The starting design is a 68-residue minibinder that lays two helices against the putative DNA-binding transcriptional regulator YafY from Actinomycetes. Every structure and outcome described here is computed, and none is measured.

Target sequence: MTSAASRDNHLTVRRVERQQHLIERLHASADRVTVGTLAHDFGVSERTIARDIERLRLSGVPVDVAPGRGGGAVIVRRADIPPIAFDLREIAALISSLTALGPTASESATSAMRKLTTALTGA

Starting binder: MTEEEKSEEWLRYLRLLAAWAKRLLDEGKLSGEDERDVRAYYEQLKAAIADGEVELRRIRRARRAAAQ

Folding the sequences together gives this model.
């Protein structure tokens, strides 16, 4: 059994993991997905999904949201993302975080690992 | 991809990054803070590689046992 503080840490990790899988779920869909559908798929409330989507949008993830009861979310496919420059300390922090995920990481995290490794090493 | 193939691919990335980090350290052009960060990451990579090699050996042994 875990203490209350330890349970809070687990819930935080689960929230981050849910948000990553939410990105992948939206990326896999060609069309908008309603908040109700996402709530059902993830086993959480619609309010939770709405807050996750808002956090993702504010963080810069290109989620387009149609308002209203029949609306929903979609990730803008093939959107041009401007080039991003990282310094060495930023690269080390990113790759260190990705390294901790291991081979069971999400497809997006694995793709990021592959891209960074290739860019840095030429391989 | 099988569990074995995923572990092999991840180890390949870790080894490439370890070689990159070691090359940066050996070139001797890093400032003190950058050198400390890269060295810490290099040590993390070596530990992750060691753990991954143990796990890959276990995965391969389990596959051999299941095939018999």
């Amino acid at each position: 059994m875990t203490s209350a503080a330890s349970r809070d840490n687990h819930l935080t990790v689960r929230r981050v993991e849910r948000q990553q899988h939410l990105i992948e779920r939206l990326h896999a869909s060609a069309d908008r997905v309603t908040v109700g559908t996402l709530a059902h798929d993830f086993g959480v409330s619609e309010r939770t999904i709405a807050r996750d989507i808002e956090r993702l949008r504010l963080s810069g993830v290109p989620v387009d949201v149609a308002p209203g009861r029949g609306g929903g979310a979609v990730i803008v496919r093939r959107a041009d993302i401007p080039p991003i420059a990282f310094d060495l300390r930023e690269i080390a922090a990113l790759i260190s975080s990705l390294t901790a995920l291991g081979p069971t990481a999400s497809e997006s995290a694995t793709s990021a690992m592959r891209k960074l490794t290739t860019a840095l090493t030429g391989a | 991809m099988t569990e074995e193939e995923k572990s092999e691919e991840w180890l390949r990335y870790l080894r490439l990054l370890a070689a990159w980090a070691k090359r940066l350290l050996d070139e001797g052009k890093l400032s003190g803070e950058d050198e400390r960060d890269v060295r810490a990451y290099y040590e993390q990579l070596k530990a992750a590689i060691a753990d991954g090699e143990v796990e890959l050996r276990r995965i391969r042994r389990a596959r051999r046992a299941a095939a018999q």

The binder's first helix presents Trp10, Tyr13, Leu14, Leu16, Leu17 and Trp20 to a largely nonpolar surface formed by two target helices and the loop between them. Its second helix runs along the target from Leu88 to Thr99, with salt bridges to Arg89 and hydrogen bonds to Ser96 and Thr99. Throughout, residues numbered 88 or above are the target's, and the rest are the binder's. Each mutant is built from and compared with the incumbent, the best design so far.

## Trp10→Gln

Trp10, on the first helix, lies against the target's Gly102, Pro103, Ala105, Thr110 and Met113. I read Trp10→Gln as a large loss in predicted binding. The mutant cannot be placed reliably, but glutamine presumably lacks the broad nonpolar face needed to cover this patch.

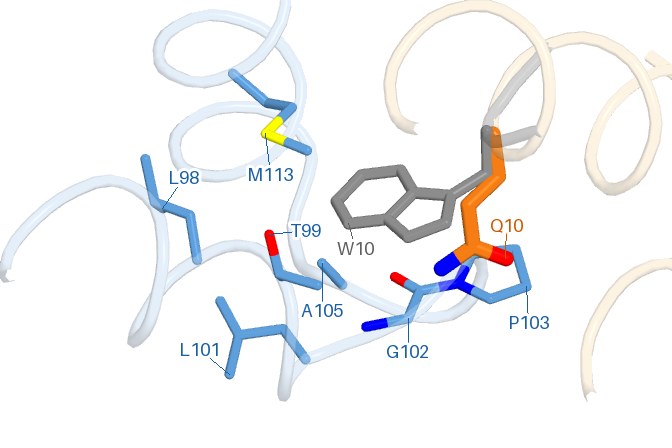
Trp10→Gln laid onto the earlier pose, with the old side chain gray, the new one orange and target residues, including Gly102, Pro103 and Met113, blue. Throughout, dashed lines are the polar contacts of just the one model drawn; the text counts only contacts that most of the models share.

## Leu14→Gly

One turn along, Leu14 touches the target's Thr99. The predicted consequence of Leu14→Gly for complex formation is a loss. No dependable pose emerges; glycine removes the side chain and may also loosen the helix.

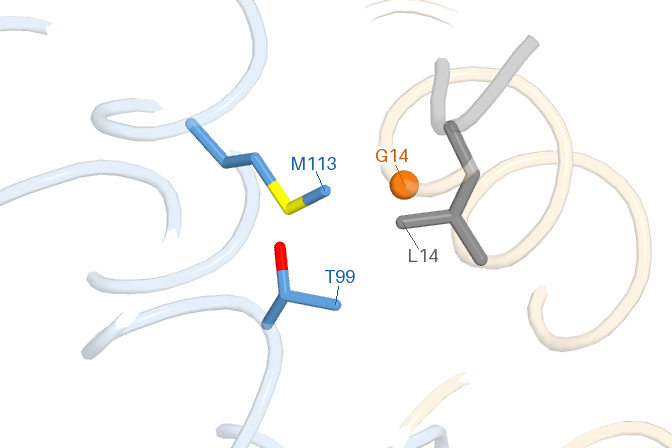
Leu14→Gly beside target Thr99 and Met113.

## Val38→Gly

Val38, on the second helix, rests on the target's Leu88. Following Val38→Gly, modelled binding is reduced. The docking is uncertain, though lost nonpolar contact and a more flexible backbone are both plausible causes.

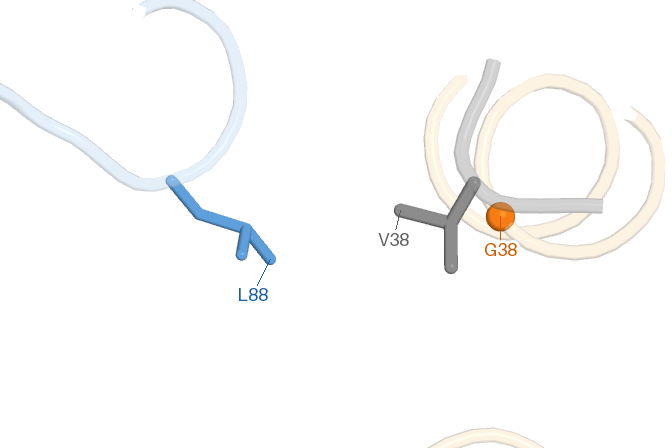
Val38→Gly opposite target Leu88.

## Tyr41→His

Tyr41, also on the second helix, covers the target's Ile95 and Ser96 and hydrogen-bonds to Thr99. With Tyr41→His, the binder is expected to bind less tightly. Without a trustworthy pose, I can only infer that the more polar histidine suits Ile95 poorly.

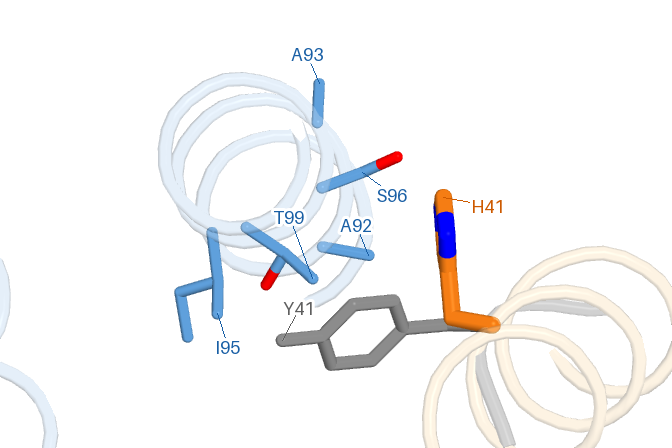
Tyr41→His laid onto the earlier pose, near target Ile95, Ser96 and Thr99.

## Asp34→Glu

On the second helix, Asp34 touches the target's Leu88 and forms a salt bridge with Arg89. Under Asp34→Glu, predicted affinity rises sharply, and this mutant replaces the starting design as incumbent.

Glu34 lies against both residues without the salt bridge. Elsewhere, Trp20 gains contact with Ile95 as Leu17 loses it, and Leu24 reaches Leu88. The extra methylene may let the helices settle into better nonpolar packing.

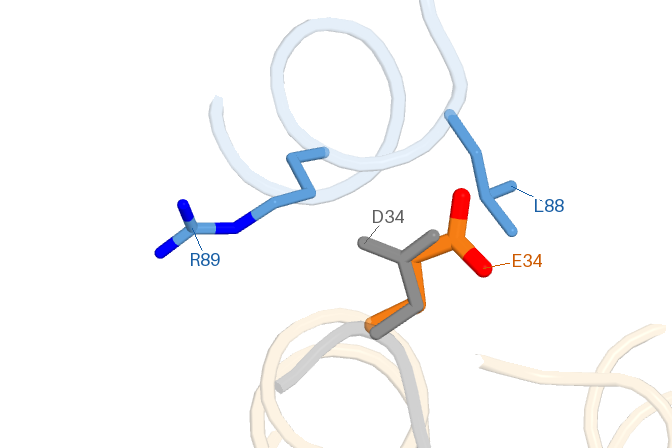
Asp34→Glu with target Leu88 and Arg89.

## Trp20→Phe

From the first helix, Trp20 spans the target's Leu88, Ile95, Leu120 and Thr121. As modelled, Trp20→Phe is a major loss for binding.

Phe20 keeps only Leu120 and Thr121. Trp10 and Leu17 gain contacts, while Tyr13, Leu14 and Leu24 lose some. The smaller ring appears unable to bridge the two target helices.

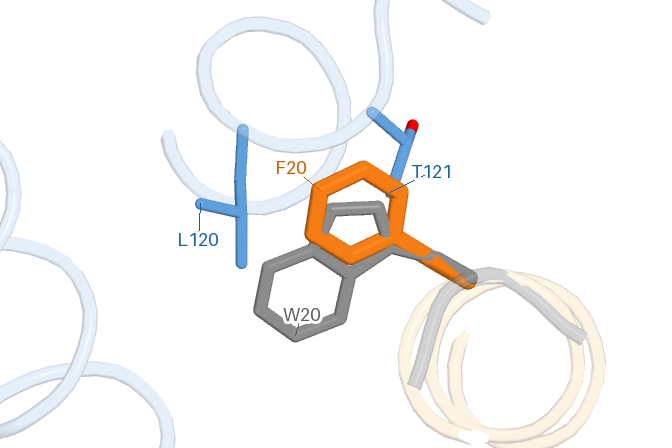
Trp20→Phe near target Leu120 and Thr121, with the old binder laid onto the new pose.

## Ser7→Val

Ser7, early in the first helix, only grazes the target's Pro103. For Ser7→Val, the computed effect on binding is a gain, and the mutation is carried forward. Val7 sits against Pro103, and Trp10 picks up Leu98. Valine's methyl groups probably suit the proline ring better than a hydroxyl does.

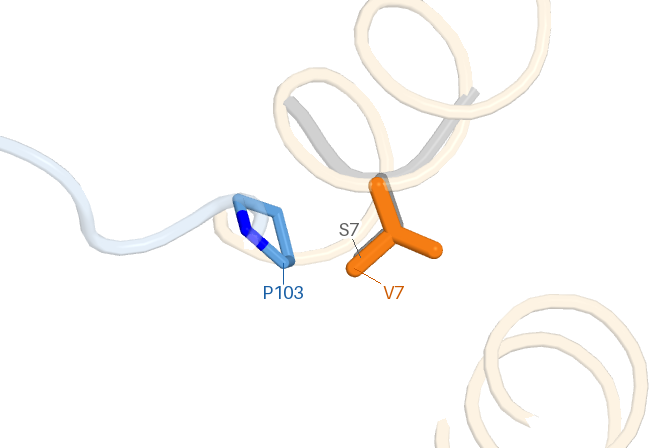
Ser7→Val beside target Pro103.

## Tyr13→Asn

Midway along the first helix, Tyr13 lies across the target's Met113, Arg114 and Thr117. Following Tyr13→Asn, predicted binding is greatly reduced. Asn13 retains only Thr117, although Leu17 regains Ile95. Asparagine seems too short to cover this stretch.

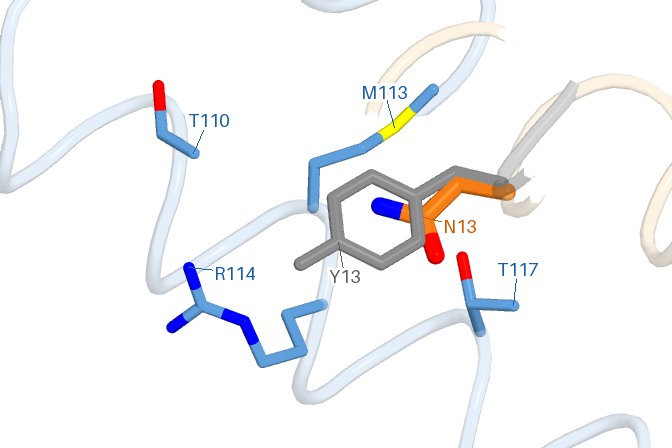
Tyr13→Asn facing target Met113, Arg114 and Thr117.

## Leu17→Phe

Leu17, in the middle of the interface, contacts the target's Met113 and Thr117. With Leu17→Phe, the binder is expected to bind far less tightly. Its placement is unresolved, but a rigid ring may be too bulky for this space.

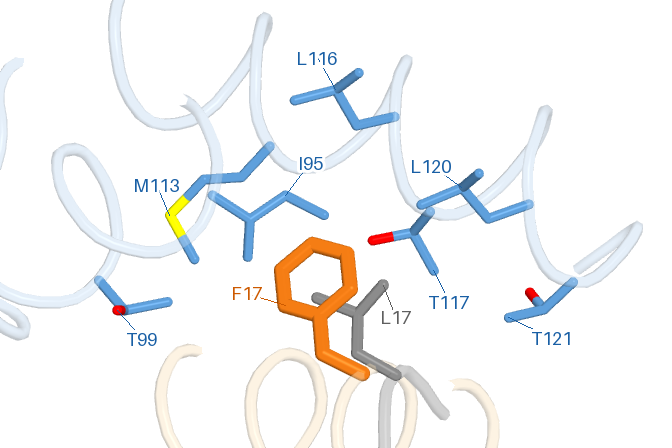
Leu17→Phe among target Ile95, Met113, Thr117 and Leu120.

## Leu17→Val/Asp37→Tyr

Leu17 meets the target's Met113 and Thr117, while Asp37, on the second helix, pairs with Arg89. Under Leu17→Val/Asp37→Tyr, computed affinity falls steeply, and no credible pose results. Valine may underfill the site and tyrosine removes a charge, but their contributions cannot be separated.

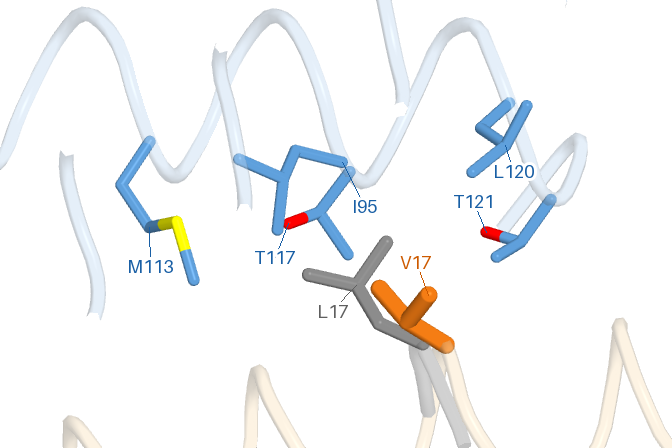
Leu17→Val near target Ile95, Met113 and Thr117.

## Val7→Trp/Trp10→Asn

Val7 touches the target's Pro103, and Trp10 now covers Leu98, Thr99, Gly102, Pro103 and Met113. I take Val7→Trp/Trp10→Asn to be a large predicted loss for binding. The complex cannot be modelled with confidence. Removing Trp10 may be enough to explain this, given Trp10→Gln, although Trp7 could also contribute.

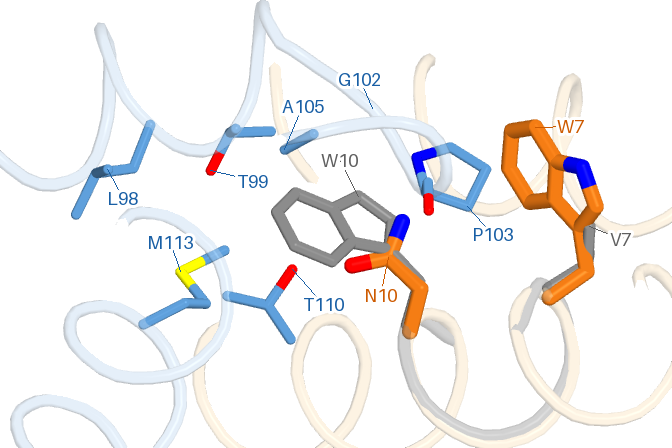
Val7→Trp/Trp10→Asn laid onto the earlier pose, around target Gly102, Pro103 and Met113.

## Val38→Ile/Tyr41→Leu

Val38 meets the target's Leu88, and Tyr41 contacts Ile95 and Ser96 while hydrogen-bonding to Thr99. The predicted consequence of Val38→Ile/Tyr41→Leu is a gain in binding, and both mutations enter the incumbent.

Ile38 stays on Leu88, Leu41 fits against Ala92, Ile95 and Ser96, and Leu17 recovers Ile95. Better aliphatic packing seems to outweigh the lost hydrogen bond, though neither mutation can be credited alone.

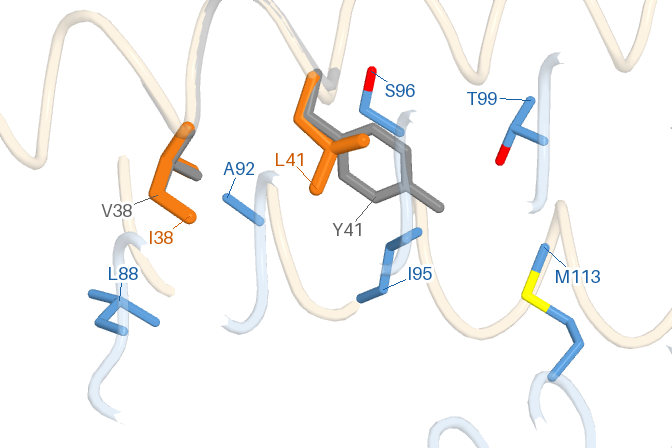
Val38→Ile/Tyr41→Leu along target Leu88, Ala92, Ile95 and Ser96.

## Glu33→Trp

On the second helix, Glu33 leans on the target's Arg89 and forms a salt bridge with it. Following Glu33→Trp, predicted binding is essentially unaltered, and the incumbent stands. Trp33 still lies against Arg89, so contact with the ring may offset the lost charge pairing.

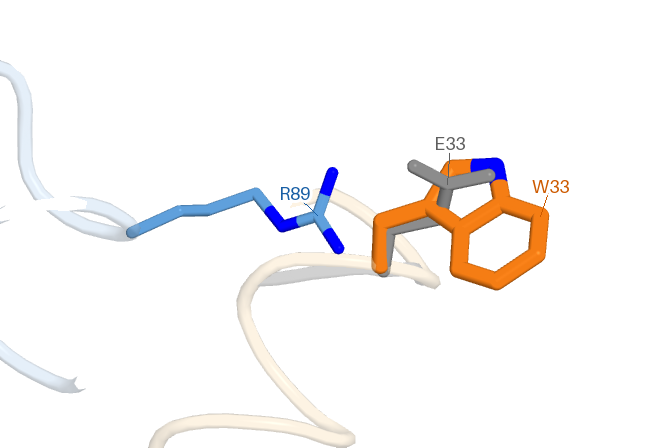
Glu33→Trp beside target Arg89.

## Asp37→Gln

Asp37 also forms a salt bridge with the target's Arg89. With Asp37→Gln, the binder is expected to bind about as tightly, so aspartate stays. Gln37 touches Arg89 and Ala92 and hydrogen-bonds to the Arg89 backbone, which suggests that the charge is dispensable.

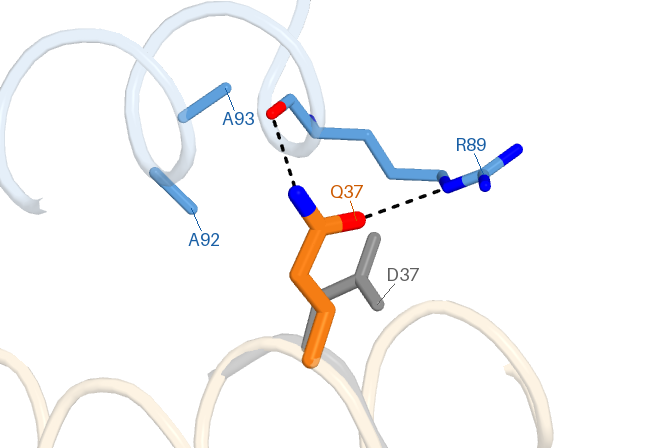
Asp37→Gln with target Arg89, Ala92 and Ala93.

## Asp37→Ala

Here the same partner of the target's Arg89 is cut back to a methyl group. Under Asp37→Ala, predicted affinity hardly moves, and the incumbent is kept. Ala37 merely brushes Arg89 and Ala92. The salt bridge probably adds little, perhaps because Glu33 already pairs with that arginine.

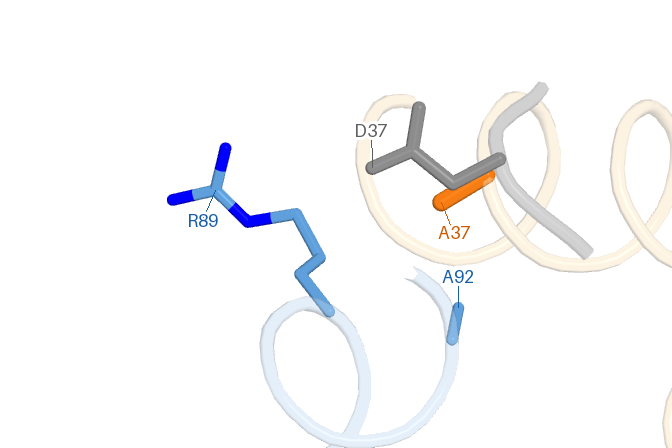
Asp37→Ala near target Arg89 and Ala92.

## Tyr13→Arg

Tyr13 still covers the target's Met113, Arg114 and Thr117. I see Tyr13→Arg as roughly neutral for predicted binding, and tyrosine is retained.

Arg13 rests on Arg114 and Thr117 despite the nearby like charge, while Trp10 loses Leu98. Its long aliphatic stem may supply the reach that asparagine lacks.

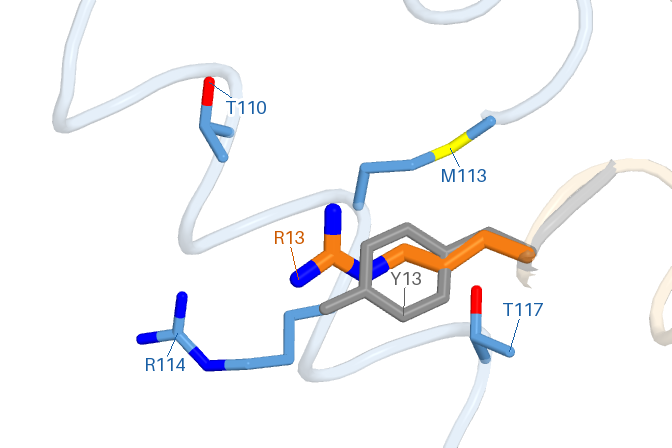
Tyr13→Arg by target Met113, Arg114 and Thr117, with the old binder laid onto the new pose.

## Trp10→Ile

Trp10 sits among the target's Leu98, Thr99, Gly102, Pro103 and Met113. The computed consequence of Trp10→Ile is a large loss of binding. Ile10 scarcely reaches Gly102 and Pro103, implying that hydrophobicity is insufficient without the size and flatness of the indole.

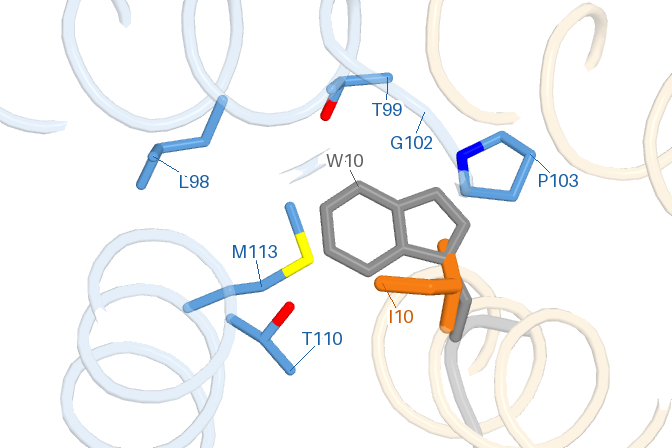
Trp10→Ile near target Leu98, Gly102, Pro103 and Met113.

## The resulting design and the target's preferences

The best design overall is Ser7→Val/Asp34→Glu/Val38→Ile/Tyr41→Leu. Its interface is modelled with confidence, and it is predicted to bind far better than the start.

Final binder: MTEEEKVEEWLRYLRLLAAWAKRLLDEGKLSGEEERDIRALYEQLKAAIADGEVELRRIRRARRAAAQ

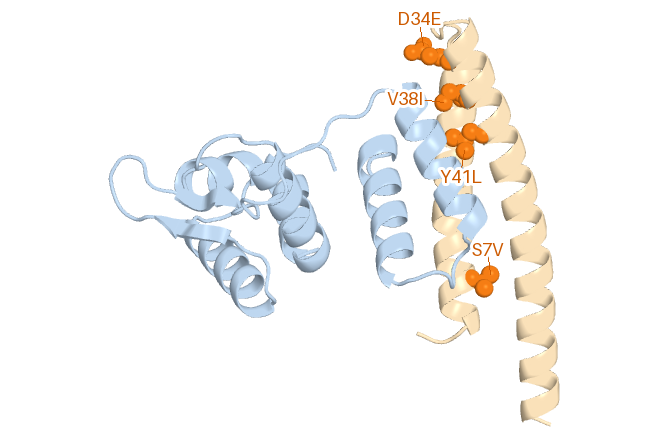
The final complex, with the target pale blue, the binder pale orange and side chains that differ from the start as orange spheres.

The predictions favor a first helix anchored by two tryptophans, Trp10 at the target's Gly102–Pro103 loop and Trp20 across Leu88, Ile95 and Leu120. Between them, they favor a long side chain at position 13, either tyrosine or arginine, and retention of Leu14 and Leu17. Valine at position 7 extends the nonpolar contact with Pro103.

On the second helix, they favor glutamate at position 34 against the target's Leu88 and Arg89, and the aliphatic pair Ile38 and Leu41 along Leu88, Ala92 and Ile95. Gln44 hydrogen-bonds to Ser96, but its importance is untested. Positions 33 and 37 can each give up a salt bridge to Arg89 individually, so fit appears to matter more than charge. The changes to avoid are smaller replacements for either tryptophan, a short polar residue at 13, phenylalanine at 17, histidine at 41 and glycine at 14 or 38.